# Fitting a helical minibinder to an Asgard TIGR00725 family protein

How does a binder cover a greasy surface while also satisfying the polar groups around it? Our target, a TIGR00725 family protein from the Asgard group, poses that problem: its site mixes hydrophobic side chains on strands and a helix with amides, charges and exposed backbone. We approach it with an 82-residue minibinder that presents two helices.

The target sequence is: MIQIGVIGSGSRISEKIDKIAYEIGSEIASRGAILICGGKGGVMEAACRGCQANNGISVGILPSIKRKEANPYVTIKIPTNLGEDRNYIVVQSSEVLICVEGAIGTRIEAKYTLKINKILITIPKSGGVSKEFGLKYQNDDNYKVFTAKTGKHAVSLAFEKISEY

The starting binder is: DDDDDDVIIEILRRILRRLERFLAALDAAMRDASARDDDDDDDDARRFGRRRRRILGAMRLVRAIIDEYEQRRQQRRRRRRQ

All structures and outcomes here come from computational prediction, and none has been tested experimentally. Each step makes a pair of binder substitutions in the best design so far, which we call the baseline.

## 1. F22V and I65V

This pair is predicted to weaken binding. Binder Phe22, in the first helix, lies against Asp85, Tyr88 and Ile89 on a target helix, a span that valine is probably too short to cover. Binder Ile65, in the second helix, only grazes target Arg67 and the strand from Lys77 to Pro79. The variant has no reliable bound structure, so any explanation is an inference from the baseline.

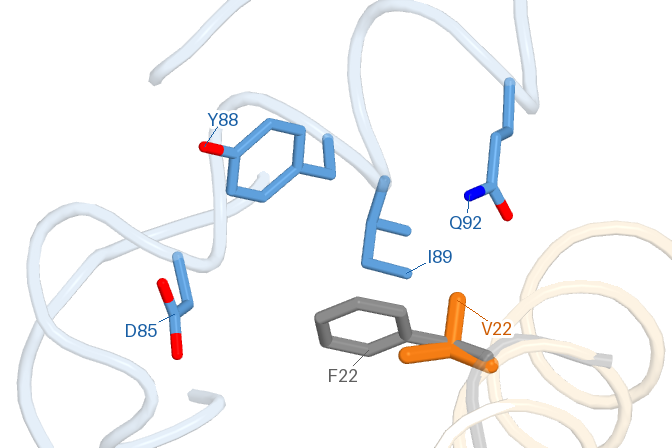
F22V is overlaid on the baseline pose near target Asp85, Tyr88, Ile89 and Gln92, with the old side chain gray, the new one orange and target residues blue. Only one of the repeated predictions is pictured each time, with dashes for its possible hydrogen bonds; only those that persist from model to model count as bonds in the text.

## 2. I11Q and R54E

These substitutions are computed to be unfavorable. Binder Ile11 rests on Ile34 in a target strand, and glutamine would bring a polar amide to that nonpolar contact. Binder Arg54 merely brushes the target loop from Thr80 to Leu82, but reversing its charge could repel nearby target Asp85. The variant's placement is too uncertain to check either idea.

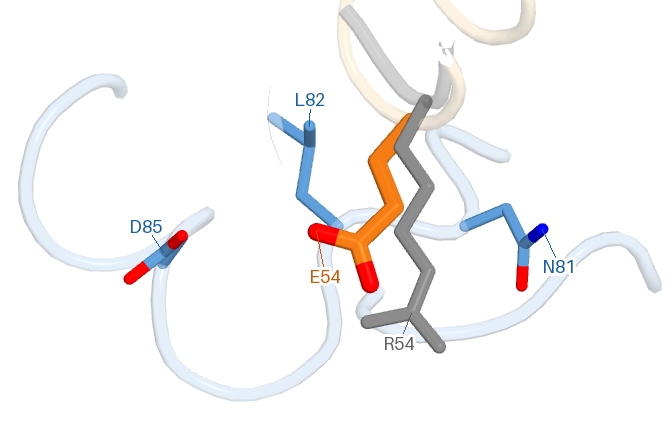
R54E is overlaid on the baseline pose beside target Asn81, Leu82 and Asp85.

## 3. V62I and E68D

The prediction is for weaker binding, with no dependable pose. Binder Val62 has only a glancing contact with target Ile78, and isoleucine adds bulk there. Binder Glu68 forms a salt bridge with target Arg67; aspartate keeps the charge but shortens the reach. Both changes are conservative, and the contacts leave the result unexplained.

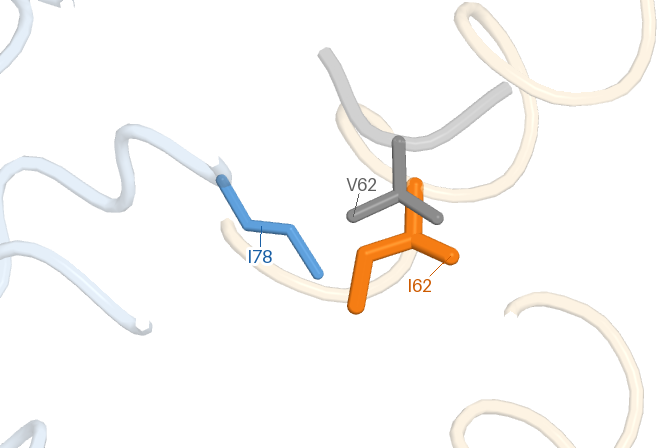
V62I is shown with target Ile78.

## 4. I11D and E68N

Together these are predicted to weaken binding, and the binder's position becomes uncertain. Aspartate puts a charge where binder Ile11 meets target Ile34, and shielding a carboxylate from water is generally costly. Asparagine at binder position 68 also removes the charge that pairs with target Arg67.

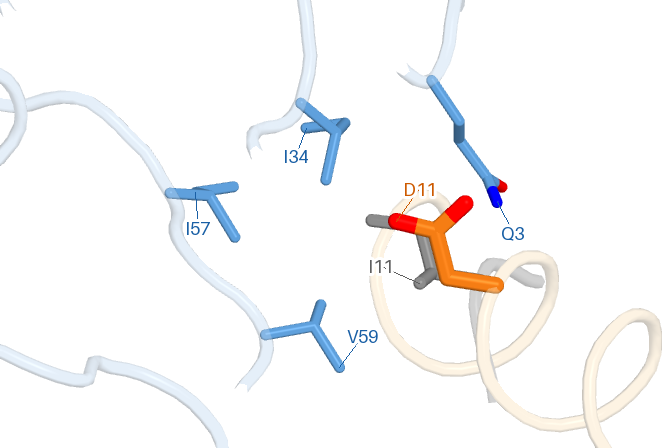
I11D is overlaid on the baseline pose among target Gln3, Ile34, Ile57 and Val59.

## 5. F22N and I55M

The computed effect is unfavorable. Asparagine replaces the broad ring of binder Phe22 with a small polar group, a plausible mismatch for target Tyr88 and Ile89. In the second helix, binder Ile55 sits against target Leu82, and methionine keeps the hydrophobic character while adding flexibility. No trustworthy complex emerges to show how either fits.

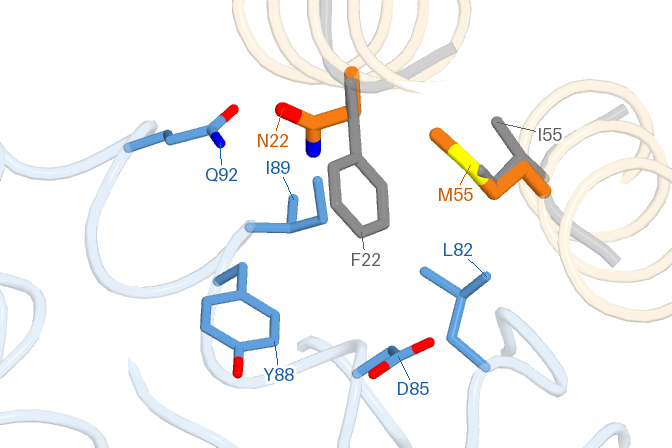
F22N and I55M are overlaid on the baseline pose with target Leu82, Asp85, Tyr88, Ile89 and Gln92.

## 6. I8L and A58I

Binding is expected to weaken with this pair. Binder Ile8 contacts Ile76 on a target strand, and leucine moves the side chain's branch point. Binder Ala58 lies against target Thr80, where a much larger isoleucine may crowd the loop. With the docking unresolved, crowding remains a conjecture.

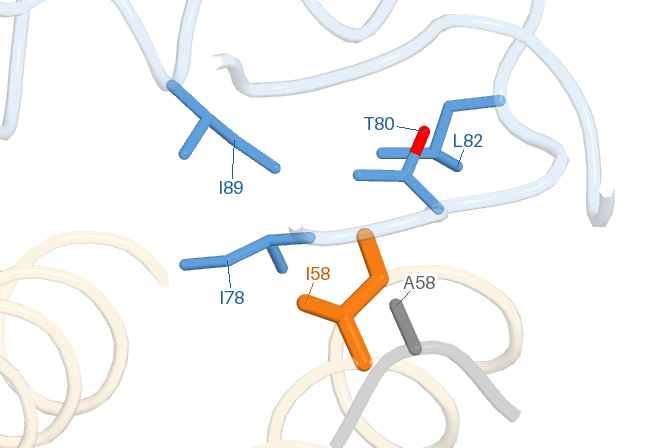
A58I is shown with target Ile78, Thr80, Leu82 and Ile89.

## 7. R51N and A58S

This combination is computed to be unfavorable and yields no convincing pose. Asparagine cannot reproduce the salt bridge from binder Arg51 to target Asp85. Serine keeps binder position 58 small beside target Thr80, but it is more polar than alanine and less inclined to form a helix. Either change could contribute.

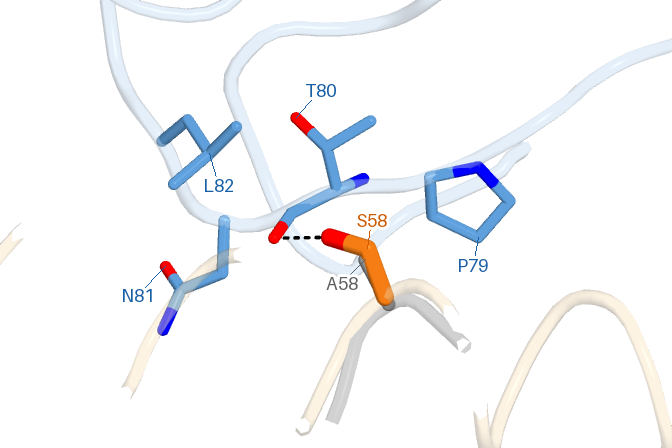
A58S is shown with target Pro79, Thr80, Asn81 and Leu82.

## 8. R18K and R54I

We get a prediction of weaker binding, again without a settled complex. Binder Arg18, in the first helix, leans on target Gln92 and Ser93 and hydrogen-bonds to the Gln92 backbone. Lysine retains the charge but may not match that geometry. Isoleucine at binder position 54 removes a charge beside the target loop.

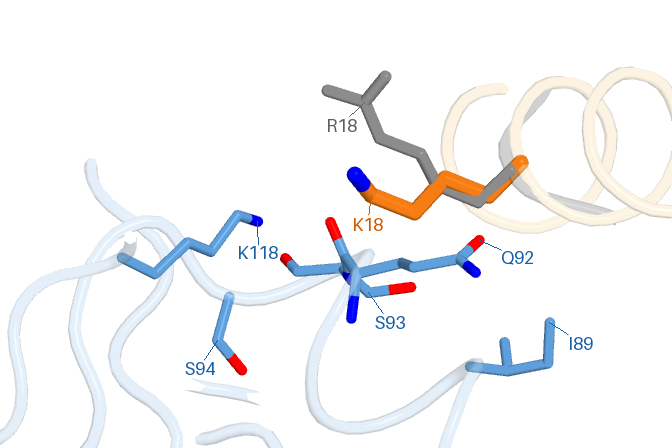
R18K is overlaid on the baseline pose near target Ile89, Gln92, Ser93, Ser94 and Lys118.

## 9. R54F and L61E

The pair is predicted to weaken binding. Phenylalanine brings a rigid ring to binder position 54, which has little contact to build on. Binder Leu61, in the second helix, rests on target Pro79, whose nonpolar ring offers glutamate no charge partner. These are tentative readings, since the variant cannot be placed reliably.

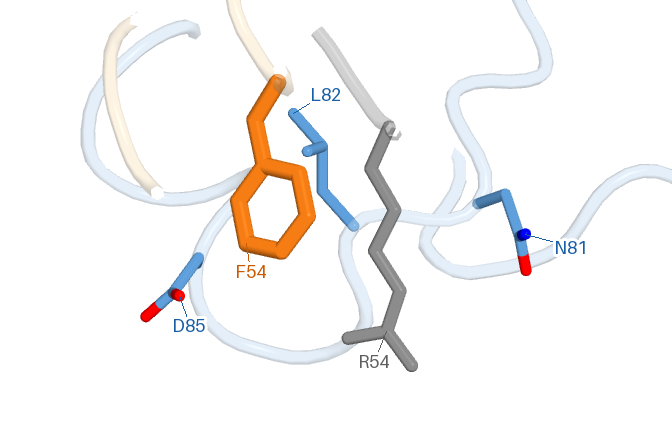
R54F is shown with target Asn81, Leu82 and Asp85.

## 10. F22L and E68R

The result is computed to be unfavorable, and the bound arrangement is unclear. Leucine keeps binder position 22 hydrophobic but lacks the flat face that phenylalanine offers target Tyr88. Arginine at binder position 68 would replace attraction to target Arg67 with possible repulsion.

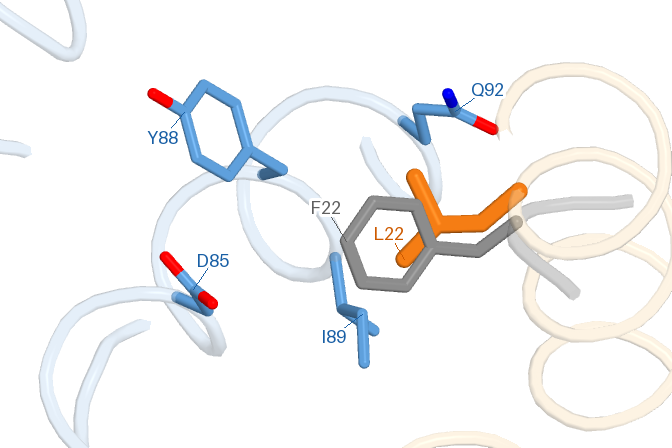
F22L is shown with target Asp85, Tyr88, Ile89 and Gln92.

## 11. R13E and L61T

These substitutions are predicted to strengthen binding by a large margin, and both enter the baseline. Binder position 13, in the first helix, has no persistent target contact as either arginine or glutamate. Binder Thr61 rests on target Pro79, just as leucine does.

The contacts therefore do not explain the gain. Glutamate might stabilize an arginine-rich helix, or the compact threonine might let the second helix sit better. Because they arrive together, we cannot credit either alone.

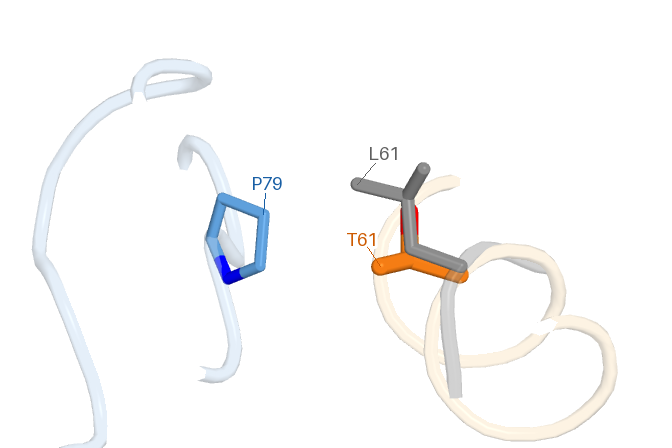
L61T is shown with target Pro79.

## 12. I11M and F22L

Against the new baseline, this pair is computed to be strongly unfavorable. Binder Met11 keeps target Ile34 and also reaches Gln3 and Val59, while binder Ile8 picks up target Ile57. Binder Leu22, however, retains only target Ile89, giving up Asp85 and Tyr88.

Lost coverage of the target helix is a plausible cause, although methionine may carry its own cost. Touching more of the strands does not guarantee a better design.

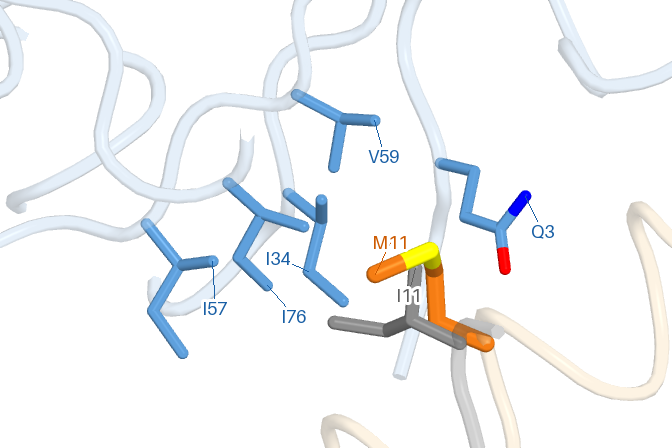
I11M is shown with target Gln3, Ile34, Ile57, Val59 and Ile76.

## 13. I11L and F22Q

Predicted binding weakens sharply, and no credible pose remains. Leucine changes the shape that binder position 11 presents to target Ile34. Glutamine at binder position 22 puts a flexible polar chain where the ring covers target Asp85, Tyr88 and Ile89. Every replacement of Phe22 so far accompanies a decline, suggesting that the ring matters, though none is tested alone.

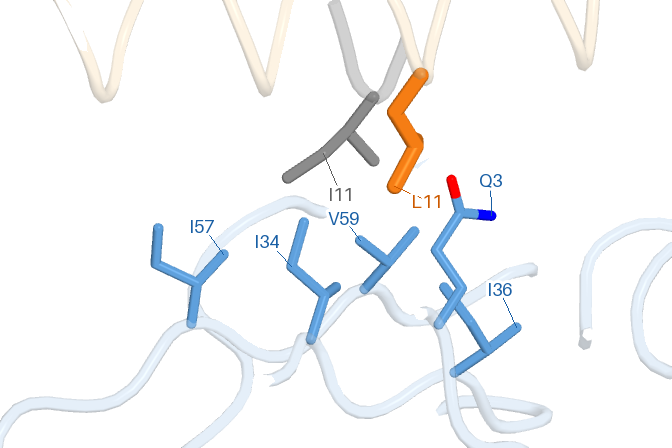
I11L is shown with target Gln3, Ile34, Ile36, Ile57 and Val59.

## 14. R18S and I65M

This pair is predicted to strengthen binding and is carried forward. In the current baseline, binder Arg18 contacts target Gln92 and hydrogen-bonds to its backbone. Ser18 instead nestles against Gln92 and Ser93, hydrogen-bonding to both the backbone and side chain of Ser93. Binder Arg21 now bonds to the backbone and side chain of target Gln92, perhaps because serine leaves it room.

Binder Met65 keeps the contact with target Ile78 that Ile65 makes in this baseline, and its share of the gain is unknown. The salt bridge from binder Glu68 to target Arg67 disappears, so it seems dispensable here.

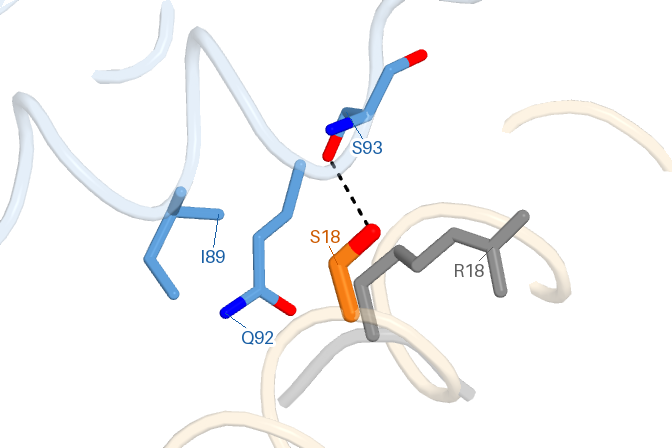
R18S is shown with target Ile89, Gln92 and Ser93.

## 15. S18T and R54E

These changes are computed to be unfavorable, so the baseline stays. Binder Thr18 contacts target Ile89 and Gln92 but loses the hydrogen bonds to Ser93. Binder Arg21 no longer bonds to target Gln92, and binder Ile55 leaves target Leu82. Threonine's extra methyl may disturb a close polar fit. Binder Glu54 skims the target loop much as arginine does, yet its reversed charge could also contribute.

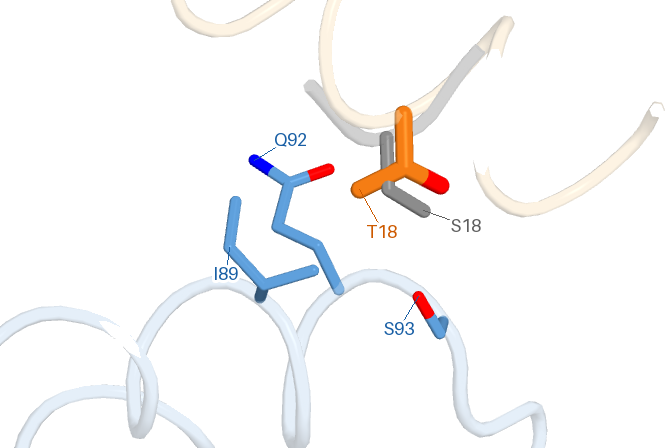
S18T is shown with target Ile89, Gln92 and Ser93.

## What this target wants from a binder

The best design comes from step 14 and carries R13E, R18S, L61T and I65M. It is predicted to bind far more strongly than the start, with a confidently modelled interface.

Its sequence is: DDDDDDVIIEILERILRSLERFLAALDAAMRDASARDDDDDDDDARRFGRRRRRILGAMRTVRAMIDEYEQRRQQRRRRRRQ

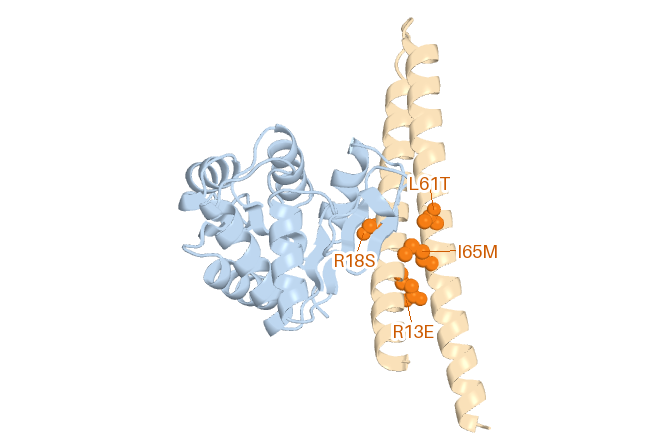
The final complex shows the target in pale blue and the binder in pale orange, with side chains that differ from the start as orange spheres.

The predictions favor a hydrophobic face on the first helix: binder Val7 on target Met1, Ile8 on Ile76, Ile11 on Ile34 and Ile76, Leu12 and Ile15 on Ile78, and Leu19 on Ile89. Binder Phe22 extends it with an aromatic ring across target Asp85, Tyr88 and Ile89.

Around that face, they favor well-placed polar groups. Binder Arg14 hydrogen-bonds to target Gln3 and the Met1 backbone and pairs with Glu95. A small serine at binder position 18 engages target Ser93, while Arg21 takes Gln92.

On the second helix, the favored design pairs binder Arg51 with target Asp85, and sets Ile55 on Leu82, a small Ala58 on Thr80 and Leu82, Thr61 on Pro79, and Met65 on Ile78. It also carries Glu13 away from the interface.

Since every step changes two residues, the cautions are provisional. The predictions disfavor replacing binder Ile11, Phe22, Arg54 or Ala58, putting glutamate against target Pro79, and using lysine or threonine at binder position 18. Even swaps that preserve chemical class deserve care, because this site appears sensitive to shape as well as polarity.